MerD is a helix-turn-helix transcriptional regulator associated with mercury resistance in Pseudomonadota.

Target sequence: MNAYTVSRLAHDAGVSVHVVRDYLLRGLLRPAARTAGGYGVFDADALQRLCFVRAAFEAGVGLDVLTRLCRALDAPDAGEAAAWLAELRQLVERRQRALTGLEAQLTALRAEVARQEGALP

The starting design was a 94-residue minibinder: SSLEELENKLLEAIEELDENGKTHPEVIGFLFRMEFQLFDAAFEKNYNVSDEVMSKFYEFFSILDELEDGEYDKELAVKAVKTYVEILELLMSQ

Backbone model:
């Protein structure tokens, strides 16, 4: 079994050590075990969690939503986690629709600007 | 006063590591144990941590980065211990 240190986890996820520490502090990430020396080590599930949280954050999901989801995933109540995952899916779908609408509006504005530039002397 | 006793014990531990010929990596390892104790303390608060405490955590992280990247600096290690105790004090007062 491969155990990740903080440095190795950050490297494999393509983030800085500061991101890993921040996620640990916020409860977005937890170690899989502690060494005899008392510091945490991480496993493949922790790497998946880190990559998931990073992707969601970069997609515009708020930290408060992600914190609550991670707490539910770490709790024994699987029903609560399922509810939060459904809510996150709804949020992602709403954002996709909003971005699609924004792209259409930007296309229309670019066309208007091009007509104005073409009409200039 | 019990946090003062903890601080003194931790400072004595750093002196013992230094005096017993312990290397810079072993002192840094000791400080990293304290870091994970702080993550445990945040967990005990359900990650309900004030902005003041967050600022002190970032200060602590910055000190550890300096020690990890630079030459051994006992005064910086002492500052790490004091920052650790300050974080514990703030968490206890929440």
């Amino acid at each position: 079994m491969n155990a990740y240190t903080v440095s190795r986890l950050a490297h494999d996820a393509g983030v800085s050590v500061h991101v890993v520490r921040d996620y640990l502090l916020r409860g977005l990430l937890r170690p899989a075990a502690r060494t005899a020396g008392g510091y945490g080590v991480f496993d493949a599930d922790a790497l998946q969690r880190l990559c998931f949280v990073r992707a969601a954050f970069e997609a515009g999901v708020g930290l408060d939503v992600l914190t609550r989801l991670c707490r539910a995933l770490d709790a024994p109540d699987a029903g609560e986690a399922a509810a939060w995952l459904a809510e996150l899916r709804q949020l992602v779908e709403r954002r996709q629709r909003a971005l699609t609408g924004l792209e259409a509006q930007l296309t229309a504005l670019r066309a208007e600007v091009a007509r104005q530039e073409g009409a200039l002397p | 006063s019990s946090l003062e006793e903890l601080e003194n014990k931790l400072l004595e531990a750093i002196e013992e590591l230094d005096e017993n010929g312990k290397t810079h990596p072993e002192v840094i390892g000791f400080l990293f144990r304290m870091e994970f104790q702080l993550f445990d303390a945040a967990f005990e608060k359900n990650y309900n941590v004030s902005d003041e405490v967050m600022s002190k955590f970032y200060e602590f992280f910055s000190i550890l980065d300096e020690l990890e990247d630079g030459e051994y600096d006992k005064e910086l290690a002492v500052k790490a211990v004091k920052t650790y105790v300050e974080i514990l004090e703030l968490l206890m007062s929440q």

The site on MerD centered on a helix bearing His18, Arg21, Asp22, Leu24 and Leu25, alongside strands carrying Arg34 and Tyr39. The binder faced it with helices 2 and 3 and the loop between them. All structures and binding outcomes described here were computed, not measured. Each variant was made from the running best, initially the starting design.

## Variant 1: E35D and L64R

E35D and L64R in the binder were expected to lower affinity sharply. Binder Glu35 had formed a salt bridge with target Arg21, which binder Leu64 only grazed. The variant could not be placed reliably on MerD. A shorter acid may have struggled to reach Arg21, and a new arginine nearby may have repelled it.

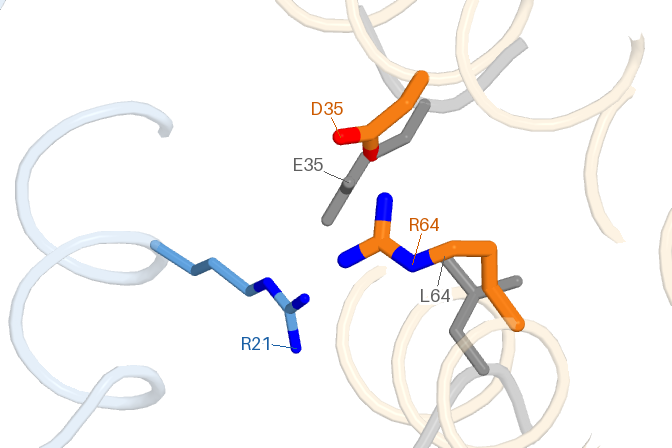
L64R and E35D beside target Arg21, with old side chains in gray, new ones in orange and the target's residues in blue. Each close-up shows one of several predicted models, with close polar atoms joined by dashes; the text counts only contacts that most of the models share.

## Variant 2: F57Y and F61Y

With F57Y and F61Y, predicted affinity was greatly diminished versus the running best. Both helix 3 phenylalanines had rested against target Leu25, with Phe61 also meeting target Arg21. No convincing complex emerged, perhaps because the added hydroxyls were costly to bury against a leucine.

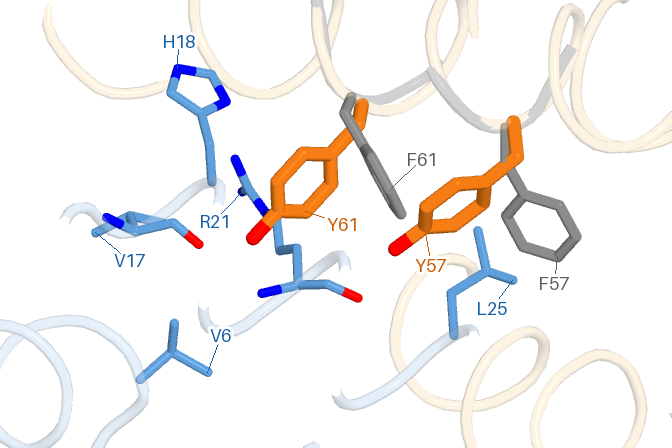
F61Y and F57Y overlaid on the earlier pose, with target His18, Arg21 and Leu25.

## Variant 3: F36V and M54F

The F36V/M54F variant was predicted to bind far less avidly than the running best. Binder Phe36 had nestled among target Val6, Leu24, Arg34, Tyr39, Gly40 and Phe42, while binder Met54 touched target Leu25. The new binding geometry was uncertain. Valine probably underfilled the pocket, though the rigid ring at 54 could also have interfered.

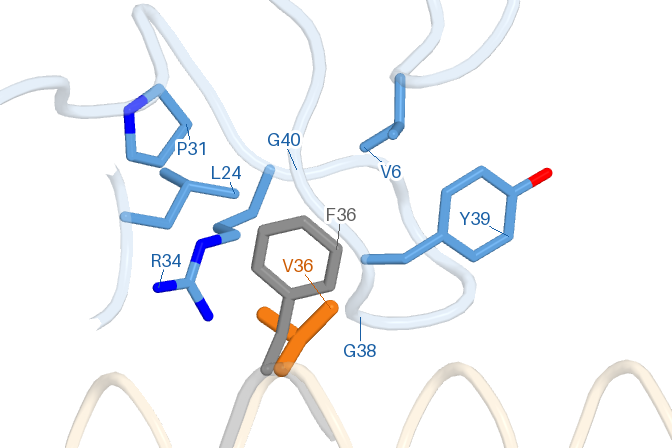
F36V overlaid on the earlier pose, with target Val6, Leu24, Arg34 and Tyr39.

## Variant 4: R33Y and E35Q

In the R33Y/E35Q variant, the binder's modelled hold was weaker. Binder Arg33 had hydrogen-bonded to the backbone of target Gly37, whereas tyrosine only skimmed that region. Binder Gln35 still reached target Arg21, but with a hydrogen bond replacing the salt bridge, and binder Phe36 lost touch with target Val6. Any of these losses could have mattered.

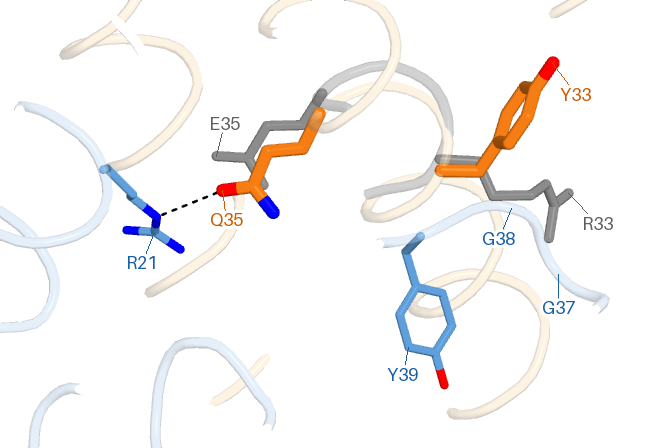
R33Y and E35Q with target Arg21, Gly37, Gly38 and Tyr39.

## Variant 5: F36L and F39Y

F36L and F39Y were predicted to make the design bind worse. Of the broad pocket around binder position 36, leucine reached only target Phe42. The binder's new Tyr39 kept target Leu24 and Leu25 but traded Arg21 for Pro31. The emptier pocket seemed the likelier cause, though neither mutation was tested alone.

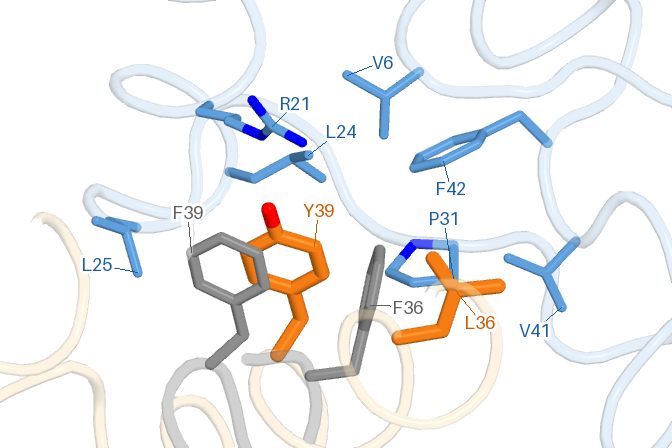
F36L and F39Y with target Arg21, Leu24, Leu25, Pro31 and Phe42.

## Variant 6: F32I, F39W, N48L and M54G

F32I, F39W, N48L and M54G were expected to reduce affinity substantially. Binder Phe39 had fitted against target Arg21, Leu24 and Leu25, while binder Phe32 made little contact and Asn48 none that lasted. No dependable bound structure resulted. Tryptophan may have been too bulky, and glycine both removed a side chain facing Leu25 and risked loosening helix 3.

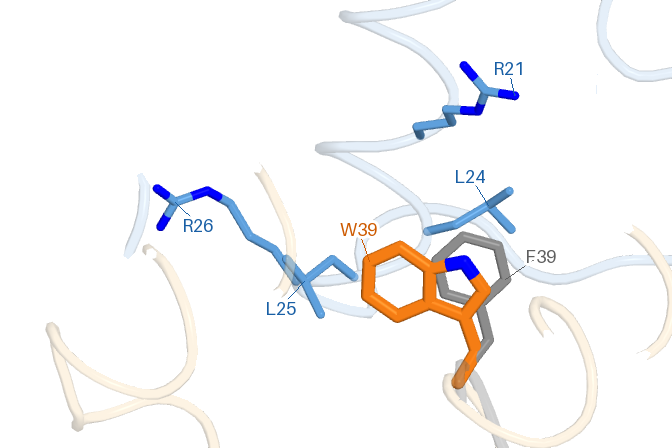
F39W overlaid on the earlier pose, with target Arg21, Leu24, Leu25 and Arg26.

## Variant 7: S1M, P25E, E66K and S93A

With S1M, P25E, E66K and S93A, predicted affinity was roughly retained. None of these binder positions touched MerD consistently before or after, which probably explained why even a charge reversal was tolerated. The mutations were not kept.

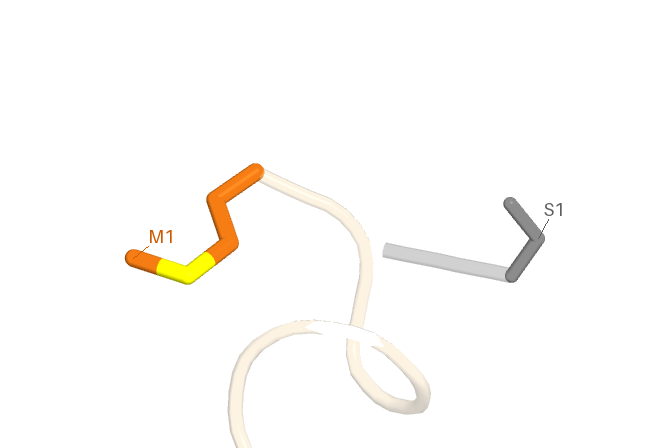
S1M with the old binder overlaid on the new pose and no target residue close enough to draw.

## Variant 8: D40S and A42V

The D40S/A42V variant was expected to bind about as well as the running best. Serine gave up binder Asp40's salt bridge to target Arg34, while valine sat more fully against target Leu25 than alanine had. Binder Phe36 also lost target Val6 and Tyr39. Gains and losses may have cancelled, and the starting design remained the running best.

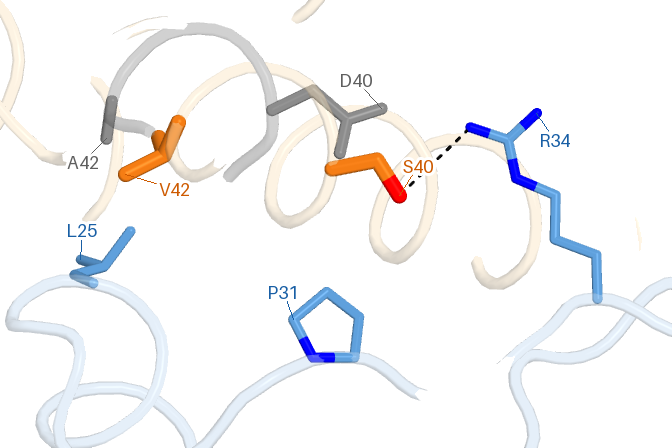
D40S and A42V with target Leu25, Pro31 and Arg34.

## Variant 9: F39E and F61Y

In the F39E/F61Y variant, the computed hold on MerD was far weaker. Both binder rings had covered target Arg21 and Leu25, and their replacements gave no trustworthy complex. Burying a carboxylate on this greasy patch was a plausible penalty, possibly compounded by the hydroxyl at 61.

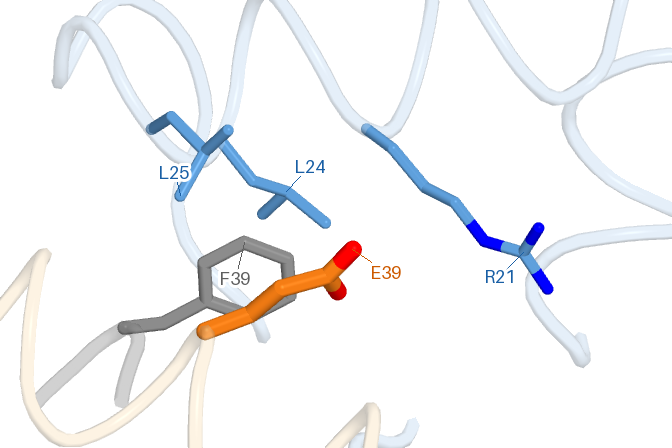
F39E with target Arg21, Leu24 and Leu25.

## Variant 10: F32L and L76I

F32L and L76I were predicted to make the design bind better, and it became the running best. Binder Leu32 settled against target Tyr39, which phenylalanine had only brushed. Binder Tyr58 also gained packing against target His18 and Asp22, as did binder Leu64 against target Arg21. The smaller residue at 32 may have let the helices seat more closely. Binder position 76 had no steady contact either way, but an indirect contribution remained possible.

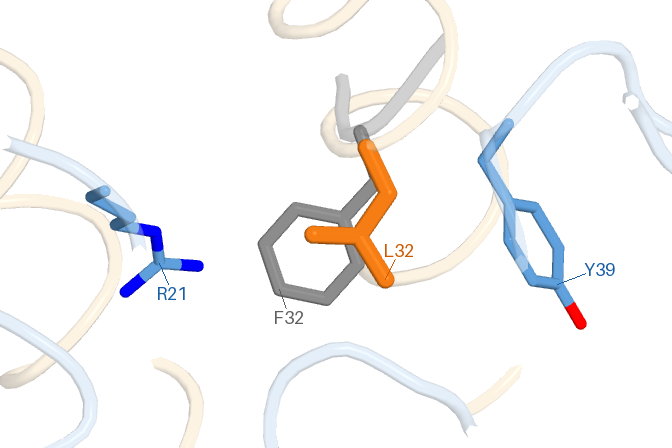
F32L with target Arg21 and Tyr39.

## Variant 11: R33K and Q37D

R33K and Q37D were expected to raise affinity, and both were carried forward. Lysine preserved the contact with target Gly38. Binder Gln37 had lacked a steady partner, but aspartate formed a salt bridge with target Arg34, joining binder Asp40 one helical turn away. That added charge pairing offered the simplest explanation, although it was not isolated.

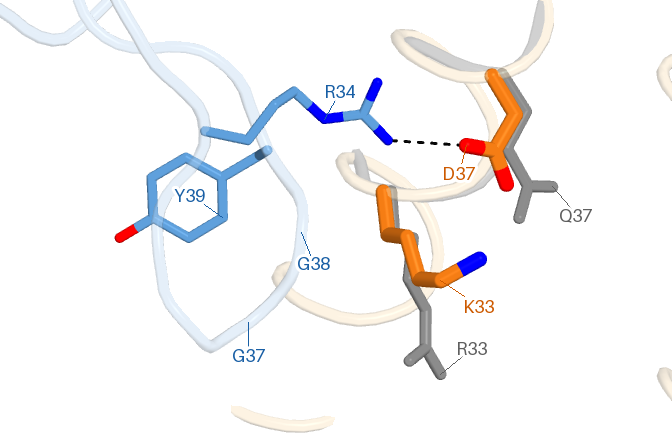
R33K and Q37D with target Arg34, Gly37, Gly38 and Tyr39.

## Variant 12: F36L, Y58F, L64Q and E68V

With F36L, Y58F, L64Q and E68V, predicted affinity fell far below the running best, and the binder's placement became unclear. Besides shrinking binder Phe36, the mutations removed the Tyr58 hydroxyl that bonded to target Asp22 and Arg26. They also replaced binder Leu64 and Glu68, which had offered target Arg21 packing and a salt bridge, respectively. Several losses probably added up.

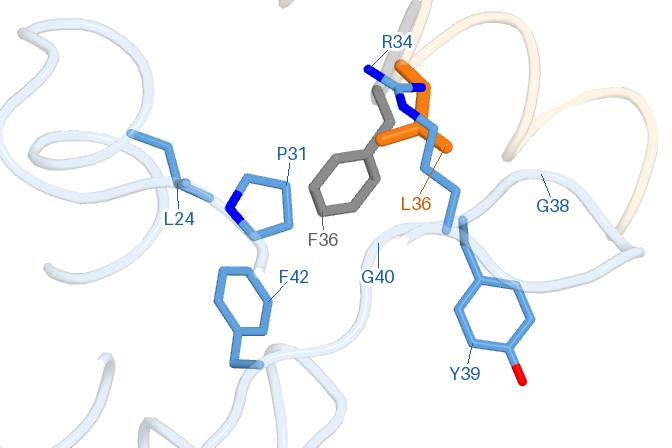
F36L with target Leu24, Pro31, Arg34, Tyr39 and Phe42.

## Variant 13: E35T, F36I, M54E and L64E

The E35T/F36I/M54E/L64E variant was predicted to bind much less avidly, with no reliable bound arrangement. Binder Glu35 and Leu64 had engaged target Arg21, and binder Met54 had lain against target Leu25 and Arg26. Losing the acid at 35 and the ring at 36 may have outweighed any attraction between the new glutamates and those arginines.

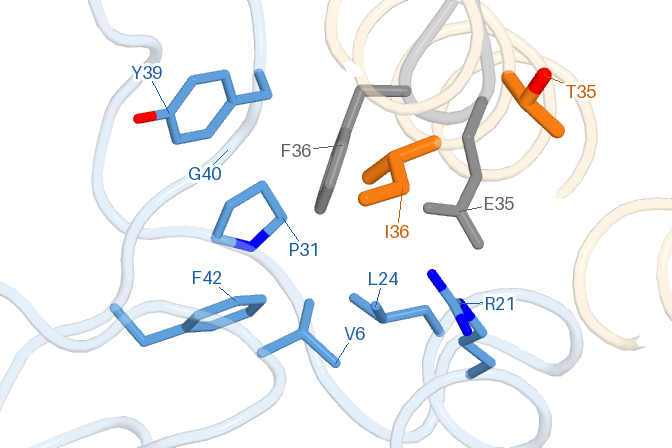
F36I and E35T overlaid on the earlier pose, with target Val6, Arg21, Leu24 and Phe42.

## Variant 14: F39Q and F57W

In the F39Q/F57W variant, the binder's predicted grip was much weaker. Both phenylalanines had touched target Leu25, and the new contacts could not be established. Glutamine was perhaps too polar for this patch, or tryptophan too large.

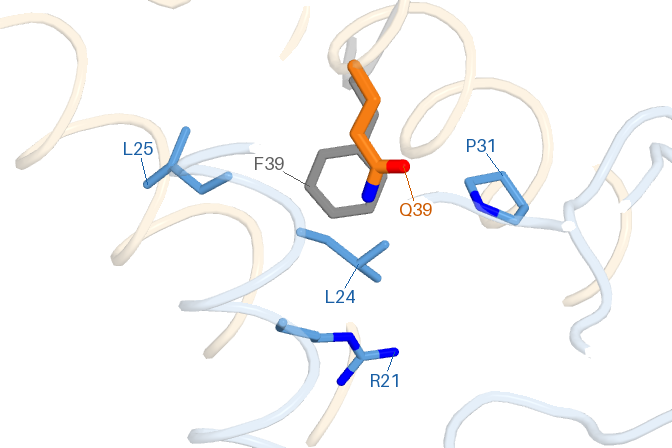
F39Q with target Arg21, Leu24, Leu25 and Pro31.

## Variant 15: D40Q and N46D

D40Q and N46D were computed to make the design bind far worse, leaving no well-defined complex. Binder Asp40 had paired with target Arg34, while binder Asn46 by now only grazed target Arg71. These contacts did not readily explain so large a drop, since variant 8 had tolerated losing the same salt bridge.

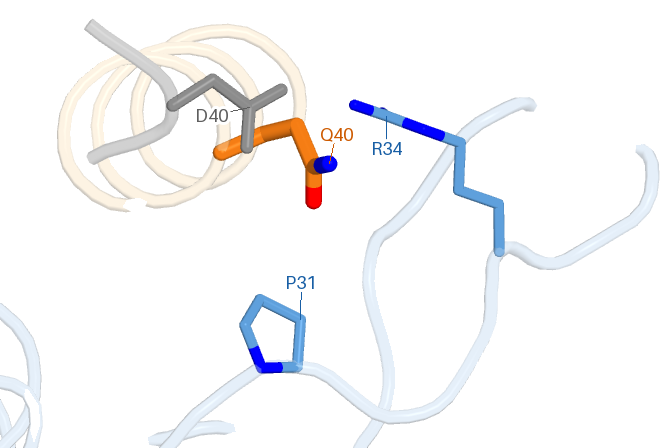
D40Q with target Pro31 and Arg34.

## Variant 16: F39Y, D40E, Y58L and F61D

F39Y, D40E, Y58L and F61D were expected to lower affinity steeply. Binder Glu40 kept the salt bridge to target Arg34, and binder Asp61 gained one to target Arg21. However, binder positions 39 and 61 both lost target Leu25, and binder Leu58 could not hydrogen-bond to target Asp22 or Arg26. An extra charge pair apparently could not make up for those losses.

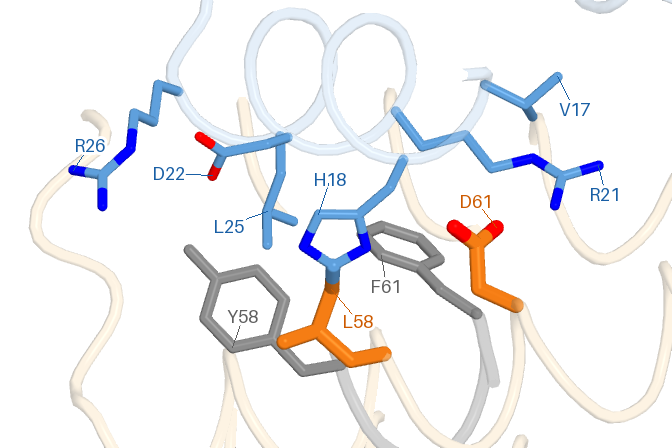
F61D and Y58L with target His18, Arg21, Asp22, Leu25 and Arg26.

## Variant 17: D40Q and N46W

With D40Q and N46W, computed affinity was greatly diminished, and no credible binding mode emerged. Glutamine again removed a charge facing target Arg34, while tryptophan added bulk near target Arg71. The repeat cast suspicion on D40Q, but the binder's loop might equally have tolerated neither aspartate nor tryptophan at 46.

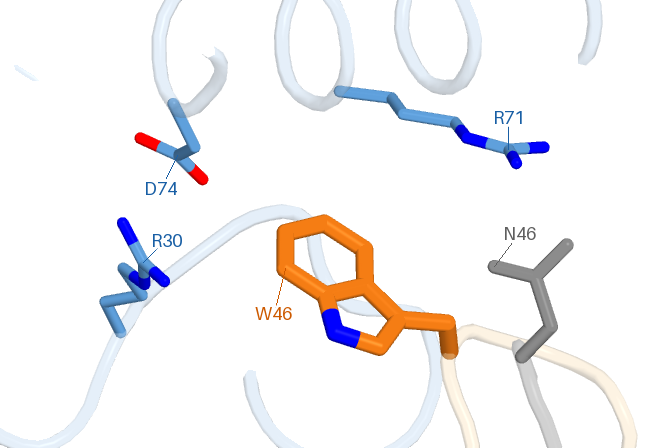
N46W with target Arg30, Arg71 and Asp74.

## Variant 18: A42V, F43N, N46G and M54R

The A42V/F43N/N46G/M54R variant was predicted to bind more avidly than the running best, and replaced it. Binder Phe43 had leaned on target Arg30, whereas asparagine hydrogen-bonded to target Arg71 and the Leu24 backbone. Binder Val42 and Val49 gained packing against target Leu25, while binder Gly46 made no lasting contact.

There were apparent costs. Binder Tyr47 and position 54 lost their packing against target Leu25 and Arg26, and the new arginine sat near the like charge of Arg26. The hydrogen bonds and valine contacts may have outweighed this, but no single mutation could be credited.

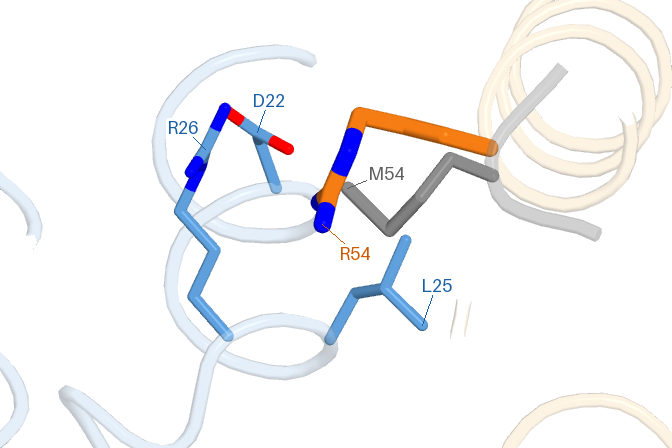
M54R with target Asp22, Leu25 and Arg26.

## What MerD wants from a binder

Variant 18 was the overall best, with a confidently modelled interface and far better predicted binding than the start. It carried F32L, R33K, Q37D, A42V, F43N, N46G, M54R and L76I.

Final sequence: SSLEELENKLLEAIEELDENGKTHPEVIGFLLKMEFDLFDAVNEKGYNVSDEVRSKFYEFFSILDELEDGEYDKEIAVKAVKTYVEILELLMSQ

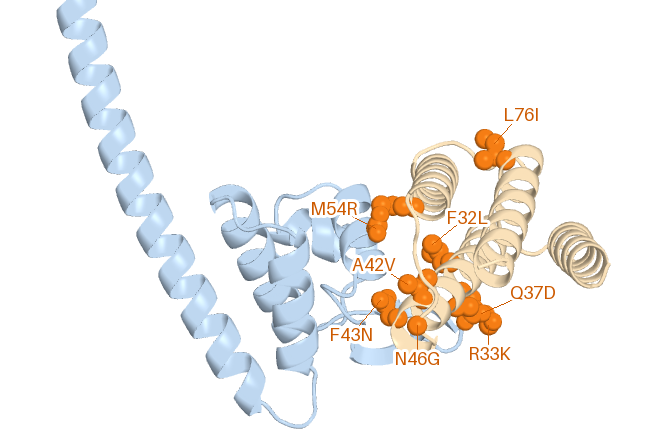
The final complex, with MerD in pale blue, the binder in pale orange and side chains changed from the start as orange spheres.

The predictions favored a hydrophobic center, with binder Phe36 filling the pocket by target Leu24 and Phe42, and binder Phe39, Phe57, Phe61, Val42 and Val49 surrounding target Leu25. Leucines at binder positions 32 and 64 extended this surface to target Tyr39 and Arg21.

Around that center, they favored matched polar partners: binder Glu35 and Glu68 for target Arg21, binder Asp37 and Asp40 for target Arg34, binder Tyr58 for target Asp22, and binder Asn43 for target Arg71 and the Leu24 backbone.

Because mutations always came in groups, these preferences remained inferences. With that caveat, the predictions argued against shrinking binder Phe36, shortening or neutralizing Glu35, putting glutamine at 40, or making the rings at 39, 57 and 61 larger or more polar.